Side-chain substitutions in a minibinder against 7,8-dihydroneopterin aldolase

The target was a 7,8-dihydroneopterin aldolase from Alphaproteobacteria: MKTEIIIRNLRIHGYHGLKEAEKALGQIFEVDITCDMHTDVPPRDVMEDTVCYGEICDLVVSVSENEVFNLIETLAERIASAIFASFPPIQKVRVEIRKPRAPIRHIVNHVGIAIERDRHG

The starting design was an 86-residue minibinder: GLLDRAELVIKVLAKELEKLTGKKGIYDDFVKKLDKAKTKQDYKDILEDVLDQLEEYAEDNPNANPRSIVFNLGANQYHLDELNAN

A model of the two together, with the target as the first chain:
């Protein structure tokens, strides 16, 4: 069966952005992640057959803390690449990153981007 | 470290306050306060000072760019929390 591991609205303080204020002050980023994997039917009810979503969250935080990016598209790509490298069962990743307080002149709830990657595509 | 980040944050906020108000000397006044700062509490007090002035500006200027003010005030509570926790 197809299993989706879902992380919604992981909030991370980070310094990503092109603007001086973003680089110095940082901001909260909202991150959604969906990871697809295959699971056997019936499942064996063992941790070896799944991926811990807490470990995915830890990895996402680590990627954000270890390097500062100008574009959130680049952050999203690095998150997807790190997930594939760290969690072999995952076959597909969707990453959405939002800036709910982006320093733009328009009144919006947020701006953001999303990417979708297949492991071999 | 933590205090180097606080100093950078205070400087960026002081520049923004000077830009928003059009008043000269605000940035230099905060740099002078930073030059005298010795303790973590000194940096916390200076950061609170610049944030209070930004908040006062926002209250006095309801037609100002709300996204710039909200970004600065919202993002900078994180830095106060970091100074308080460490």
């Amino acid at each position: 069966m197809k299993t989706e591991i879902i992380i919604r609205n992981l909030r991370i303080h980070g310094y990503h952005g092109l603007k001086e204020a973003e680089k110095a002050l940082g901001q909260i980023f909202e991150v959604d992640i969906t990871c697809d994997m295959h699971t056997d039917v019936p499942p064996r009810d063992v941790m070896e057959d799944t991926v811990c979503y807490g470990e995915i969250c830890d990895l996402v935080v680590s990627v954000s803390e270890n390097e500062v990016f100008n574009l959130i598209e680049t952050l999203a790509e690095r998150i997807a690449s790190a997930i594939f490298a760290s969690f072999p069962p995952i076959q597909k990743v969707r990453v959405e990153i939002r800036k709910p307080r982006a320093p733009i002149r328009h009144i919006v709830n947020h701006v953001g981007i999303a990417i979708e990657r297949d492991r071999h595509g | 470290g933590l205090l180097d980040r606080a100093e950078l944050v205070i400087k960026v906020l002081a520049k923004e306050l000077e830009k928003l108000t059009g008043k000269k000397g605000i940035y230099d006044d905060f740099v002078k306060k930073l030059d005298k700062a010795k303790t973590k509490q000194d940096y916390k007090d200076i950061l609170e000072d610049v944030l209070d002035q930004l908040e006062e500006y926002a209250e006095d200027n309801p037609n100002a760019n709300p996204r710039s003010i909200v970004f600065n005030l919202g993002a900078n509570q994180y830095h106060l929390d970091e100074l308080n926790a460490n």

The site on the target comprised a short helix from Glu20 to Leu25, nearby His13, Tyr15 and Gln27, and a loop from Pro100 to Val108. The binder met it with helices 1 and 4. All structures and binding effects described here were computed, and none was measured. Each variant was compared with the parent, meaning the best design up to that point.

The first variant was A6V+L8E, in binder helix 1. Ala6 had no steady contact with the target, while Leu8 rested against target Ala24. When the pair was introduced, predicted binding was weakened, and the parent was kept. The variant could not be placed on the target with confidence. Glutamate is plausibly a poor partner for an alanine methyl group, but the effects of the two substitutions could not be separated.

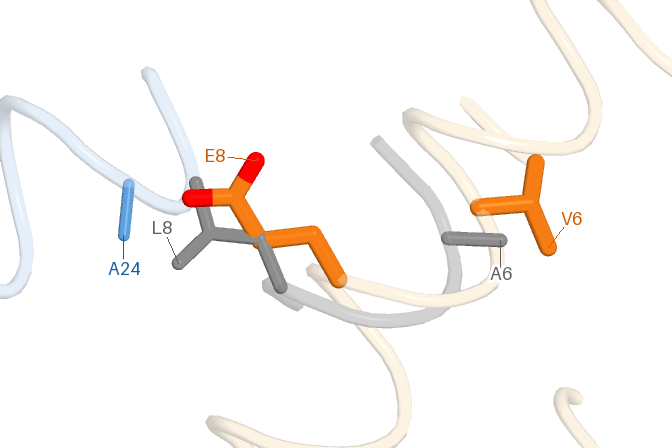
A6V+L8E is shown near target Ala24, with old side chains in gray, new ones in orange and target residues in blue. These views use one predicted model apiece and draw its polar contacts as dashes; the text follows the consensus of the predictions, so the two can differ.

R67Q+N72Y changed binder helix 4, where Arg67 hydrogen-bonded to the backbone of target Val108 and Asn72 only grazed target Leu25. In the presence of these substitutions, predicted binding appeared greatly enhanced, and the variant became the parent. Gln67 bonded to the backbone of target Ala102, and Tyr72 lay against Leu25. Binder Asn65 also gained a hydrogen bond to the backbone of target Ile104 and contact with Arg105, while binder Pro66 met target Ile107. Better cover for the leucine and a closer fit along the loop may both have helped, though neither substitution was tested alone.

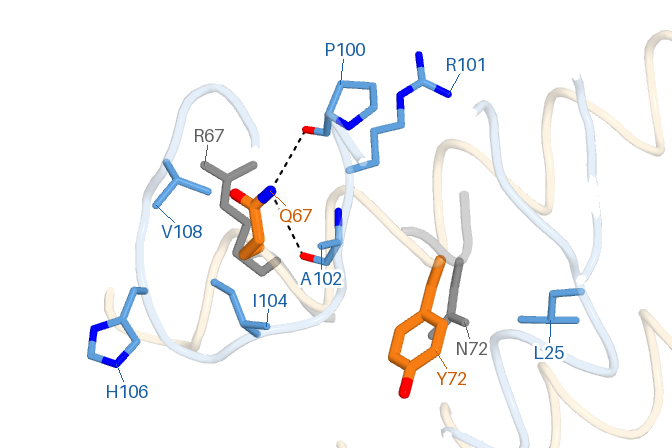
R67Q+N72Y is shown with target Leu25 and loop residues including Ala102, Ile104 and Val108.

V9M replaced a valine in binder helix 1 that touched target Leu25. What it did, basically, was reduce predicted binding severely. No reliable binding arrangement emerged, so I can only infer that the space beside Leu25 suited a compact side chain better than a long, flexible one.

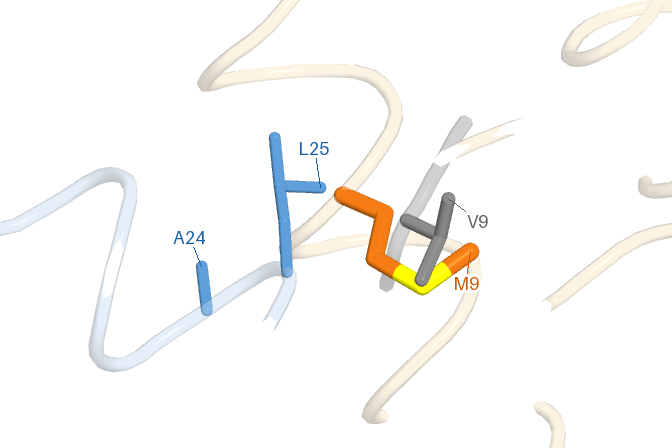
V9M is shown beside target Ala24 and Leu25.

S68D+F71I altered binder helix 4. Ser68 lightly brushed target Ile104, whereas Phe71 sat among target Ala21, Glu22, Leu25, Gln27 and Pro103. For this pair, predicted affinity went sharply down. The modelled complex was too uncertain to read contacts from. Isoleucine may have failed to span the target's helix and loop as the ring had, although the new charge at position 68 could also have contributed.

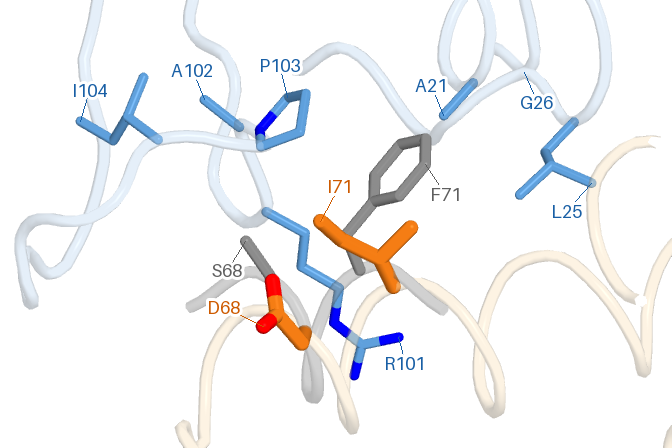
S68D+F71I is shown with target residues including Ala21, Leu25, Pro103 and Ile104.

V70A shortened a side chain in binder helix 4 that leaned on target Arg101. The sequence containing it was predicted to bind more tightly and was carried forward. Ala70 hardly reached Arg101, and binder Asn65 lost its contacts with target Ile104 and Arg105, while binder Val12 picked up target Ala21. These contacts did not clearly explain the gain, though a smaller residue may have let the binder settle differently.

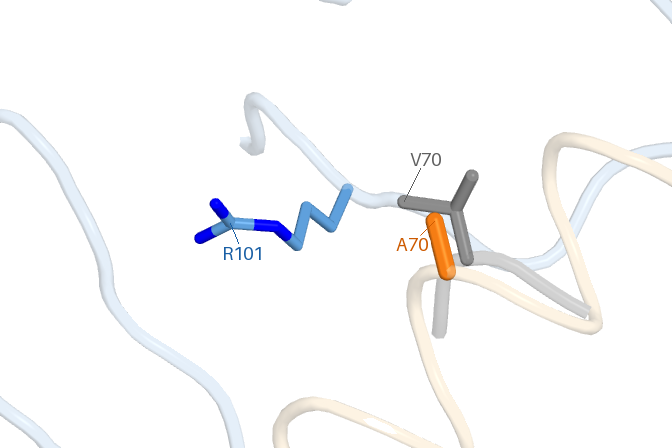
V70A is shown next to target Arg101.

L13R put a charged residue into binder helix 1, where Leu13 had contacted target Leu25. When it was introduced into the parent, modelled binding was greatly weakened. Arg13 still touched Leu25, and binder Tyr72 and His79 gained contacts with target Ala21 and Leu25, respectively. However, binder Arg5 lost its hold on target Tyr15 and the Ala24 backbone, and binder Val12 came away from Ala24. Accommodating a long, charged side chain in this nonpolar cluster probably displaced helix 1.

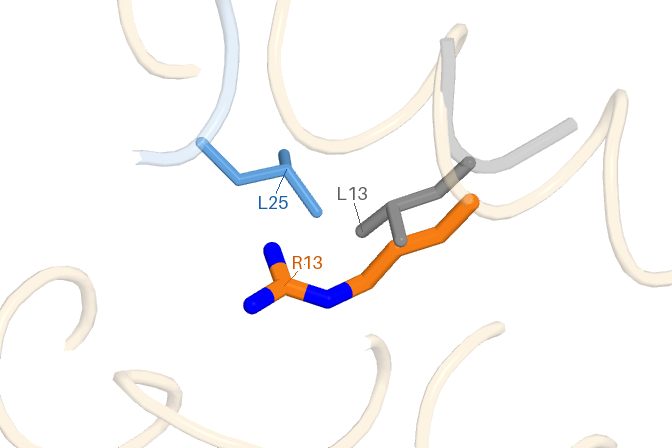
L13R is shown alongside target Leu25.

Y78E replaced the tyrosine in binder helix 4 that lay against target His13. In its presence, predicted binding appeared much diminished. The binder had no dependable placement on the target. A likely reason is that glutamate, although able to hydrogen-bond to histidine, offered no flat surface for the histidine ring to rest on.

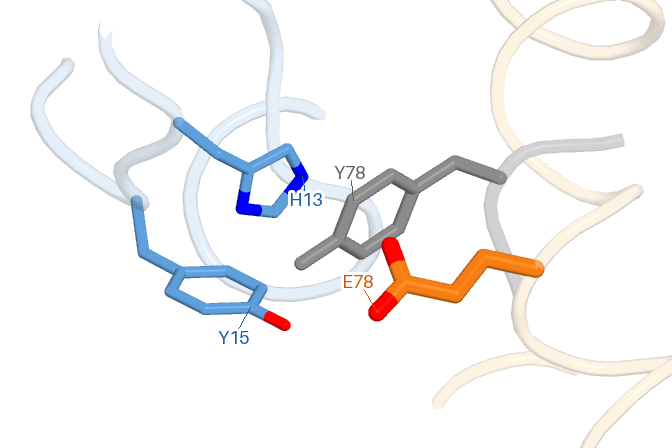
Y78E is shown with target His13 and Tyr15.

F71E changed only binder Phe71, the ring reaching from the target's short helix to Pro103. Its basic effect was to cut predicted binding drastically. With no trustworthy complex to inspect, the likely explanation was the loss of broad packing, plus the cost of burying a negative charge near target Leu25 and Glu22.

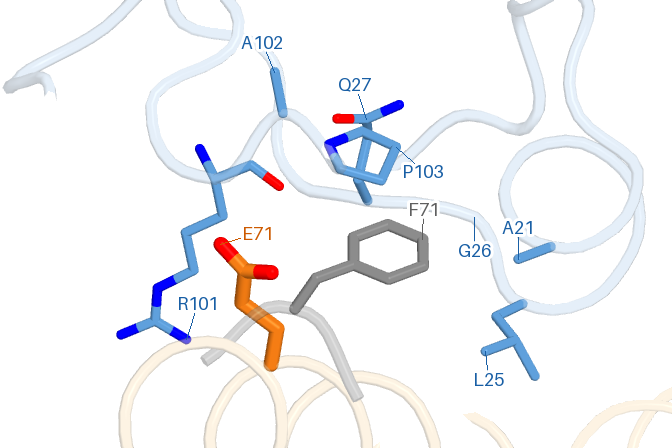
F71E is shown among target residues including Ala21, Leu25, Gln27 and Pro103.

F71Q exchanged the same ring for a neutral amide. Predicted affinity went down here, and the parent stayed. Gln71 only skimmed target Ala21, Glu22, Leu25 and Pro103. Binder Gln67 lost its contacts with target Ala102 and Ile104, and binder Val12 left Ala21. New hydrogen bonds from binder Arg5 to the target Lys23 backbone and from binder His79 to target Tyr15 did not compensate. The milder loss than with glutamate suggested that removing the ring was costly and adding a charge was costlier still.

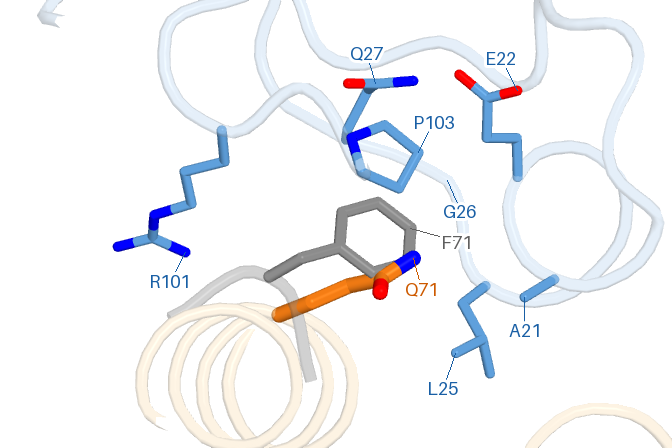
F71Q is shown with target residues including Ala21, Glu22, Leu25 and Pro103.

A75G removed the methyl group with which binder Ala75, in helix 4, touched target Leu25. The sequence containing it was predicted to bind far more loosely. Gly75 made no lasting contact, and binder Val12 and Tyr72 also lost Leu25. Helix 1 gained other contacts, with Val12 touching target Glu20, Lys15 forming a salt bridge to it, and Arg5 bonding to the target Lys23 backbone. Glycine probably left a gap beside Leu25 and may also have made the helix less stable.

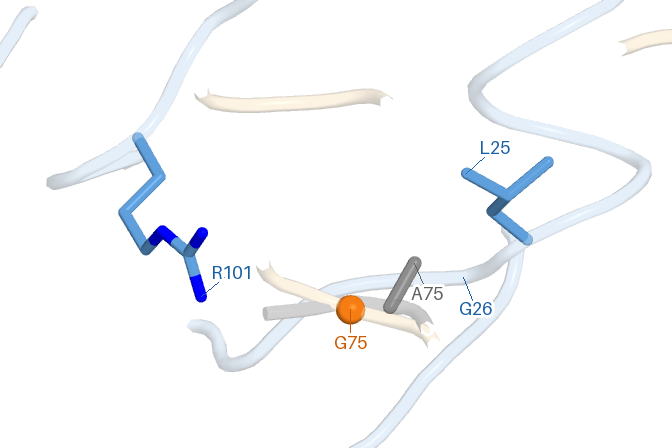
A75G is shown near target Leu25, Gly26 and Arg101.

V9L+A75I enlarged binder Val9 and Ala75, both of which contacted target Leu25. When these were introduced together, predicted binding was weakened by a wide margin. No convincing docked arrangement was found. Crowding around Leu25 seemed likely and would agree with V9M, but the loss could not be assigned to either substitution.

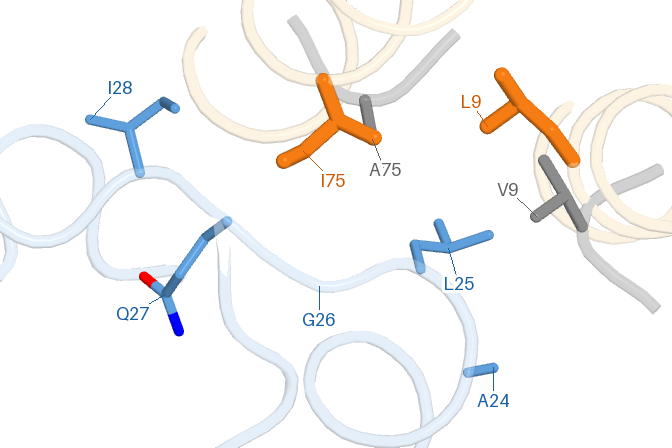
V9L+A75I is shown with the target stretch from Ala24 to Ile28.

Y78M swapped the binder ring beside target His13 for a flexible, nonpolar chain. With methionine present, modelled binding appeared strongly diminished. Met78 still touched His13, but binder Tyr72 lost target Leu25, and helix 1 gained the same contacts with target Glu20 and Lys23 as in A75G. Merely reaching His13 was apparently insufficient, and the tyrosine may have helped set the binder's orientation.

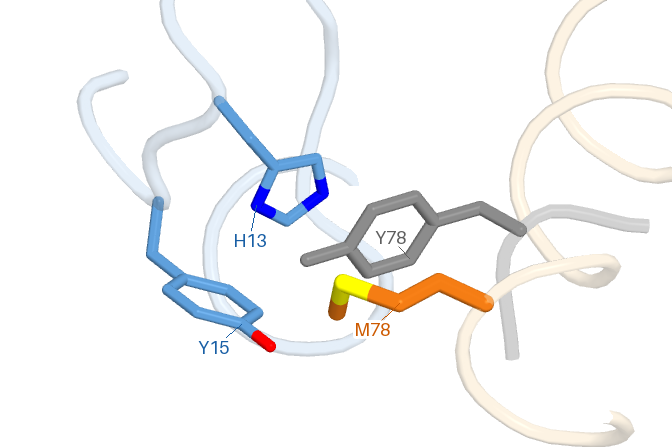
Y78M is shown beside target His13 and Tyr15.

H79M replaced the histidine in binder helix 4 that hydrogen-bonded to the backbone of target Leu25. What this did was reduce predicted binding. Met79 found no steady partner, and binder Leu8, Val12 and Tyr72 lost target Ala24, Ala21 and Leu25, respectively, although binder Arg5 gained a hydrogen bond to target Tyr15. The histidine's bond, which a methionine side chain cannot donate, probably helped hold the target helix in register.

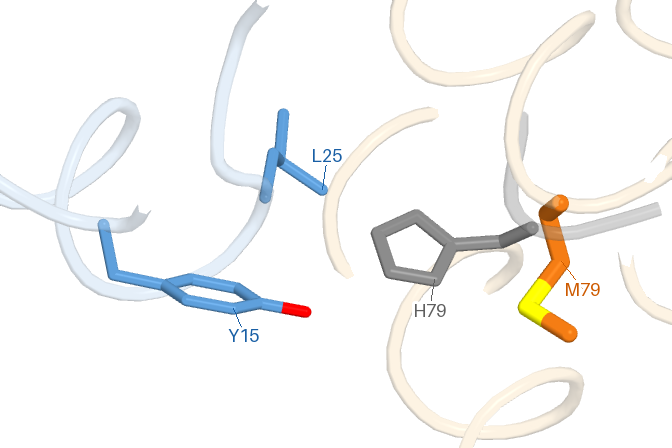
H79M is shown with target Tyr15 and Leu25.

H79Y put a larger ring in place of that same backbone-bonding histidine. Predicted affinity fell steeply, and the binder's position on the target became uncertain. Tyrosine can donate a hydrogen bond, but its hydroxyl lies farther out than histidine's nitrogens. Together with H79M, this suggested that the position needed a donor of suitable reach.

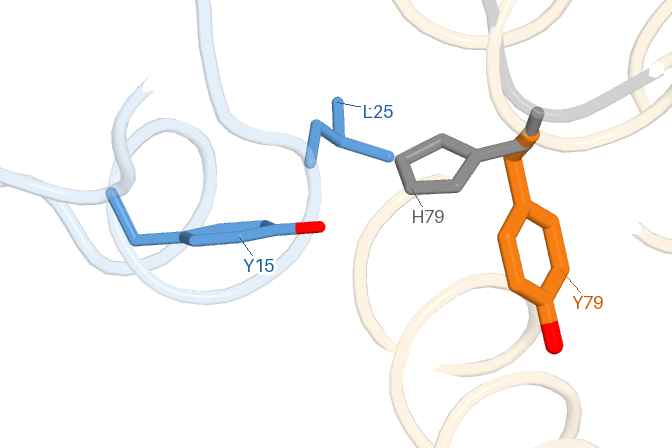
H79Y is shown near target Tyr15 and Leu25.

G74D added a side chain in binder helix 4, where Gly74 had made no consistent target contact. The sequence containing it was predicted to bind more tightly and became the parent. Asp74 lay against target Arg101 and formed a salt bridge with it. Binder Ala70 and Phe71 now also contacted Arg101, and binder Ser68 met target Pro103. The complementary charge probably held the arginine against the binder, and replacing glycine may have steadied the helix as well.

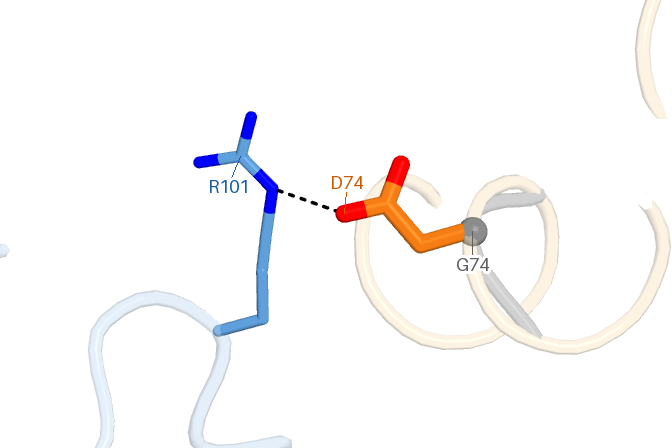
G74D is shown with target Arg101.

Y78L replaced binder Tyr78, which in this parent both touched target His13 and hydrogen-bonded to it. When leucine was introduced, computed binding was greatly weakened. Leu78 kept the contact but not the hydrogen bond. Binder Ala70 lost target Arg101 and binder His79 lost target Tyr15, while binder Ser68 gained a bond to the target Pro103 backbone. As with glutamate and methionine, the likely shortcoming was the absence of tyrosine's flat ring and its hydroxyl.

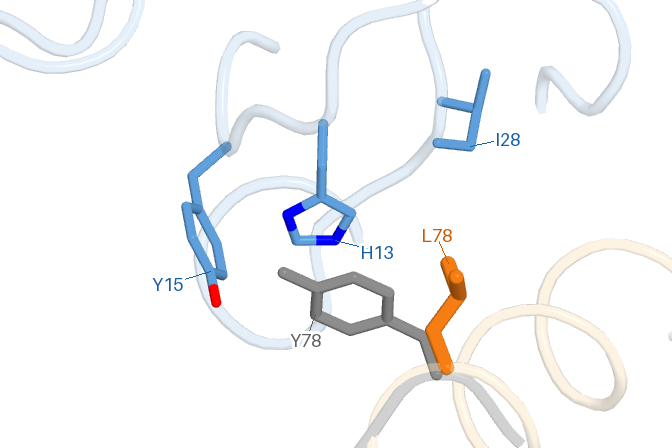
Y78L is shown with target His13, Tyr15 and Ile28.

L8T+Q67L changed both contacting helices of the binder. Leu8 rested on target Ala24, while Gln67 bonded to the backbone of target Pro100 and Ala102 and touched Ile104. In the presence of the pair, predicted binding appeared diminished. Thr8 had no stable contact, and Leu67 lay against target Arg101 without the backbone bonds. Binder Arg5 also lost its bond to Ala24, and binder Val12 and Ser68 lost target Ala21 and Pro103, respectively. Either the shorter residue at 8 or the missing amide at 67 could have been responsible.

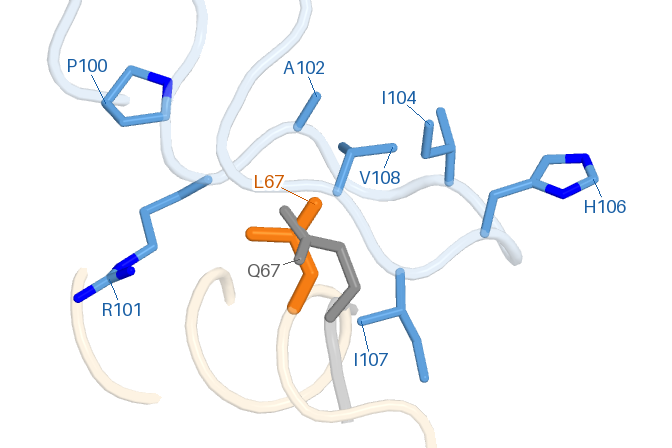
The Q67L substitution is shown with target loop residues including Pro100, Arg101, Ala102 and Ile104.

P66L+Q67F replaced binder Pro66, which touched target Ile107, and its neighbour Gln67, which bonded to the target loop's backbone. What the pair did, basically, was reduce predicted binding heavily. No complex could be modelled with confidence. Phenylalanine could not have supplied glutamine's hydrogen bonds, and losing proline may have altered the start of helix 4, but their shares of the loss were unresolved.

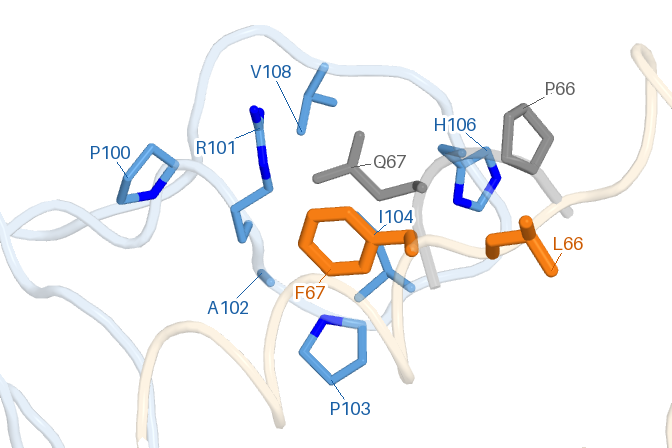
P66L+Q67F is shown laid onto the parent's pose, with target residues including Pro100, Ala102, Ile104 and Val108.

The best design overall carried R67Q+V70A+N72Y+G74D. It had a confidently modelled interface and was predicted to bind far better than the start. Its sequence was: GLLDRAELVIKVLAKELEKLTGKKGIYDDFVKKLDKAKTKQDYKDILEDVLDQLEEYAEDNPNANPQSIAFYLDANQYHLDELNAN

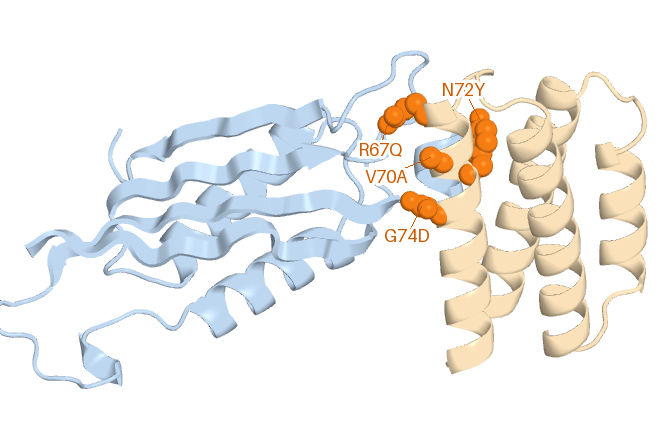
The whole final complex is shown with the target in pale blue, the binder in pale orange and the side chains that differ from the start as orange spheres.

Taken together, the predictions favored a closely fitted, largely nonpolar surround for target Leu25, made from binder Val9, Val12, Leu13, Phe71, Tyr72 and Ala75, with binder Arg5 and Leu8 against neighbouring Ala24. They favored phenylalanine at binder position 71 to span the target's helix and loop, tyrosine at 78 against target His13, and histidine at 79 to bond to the Leu25 backbone. Along the target loop, the preferred binder had proline at 66, a backbone-bonding glutamine at 67, a small residue at 70 and aspartate at 74 opposite Arg101. The evidence for positions 8, 66, 67 and 72 came only from paired substitutions.

The predictions argued against arginine at binder position 13, polar or charged residues at 71, longer side chains at 9, glycine at 75, nonaromatic residues at 78, and methionine or tyrosine at 79. They favored an added salt bridge when the packing around target Leu25 stayed intact, as with Asp74, whereas the bridge to target Glu20 did not rescue variants that had lost part of that packing.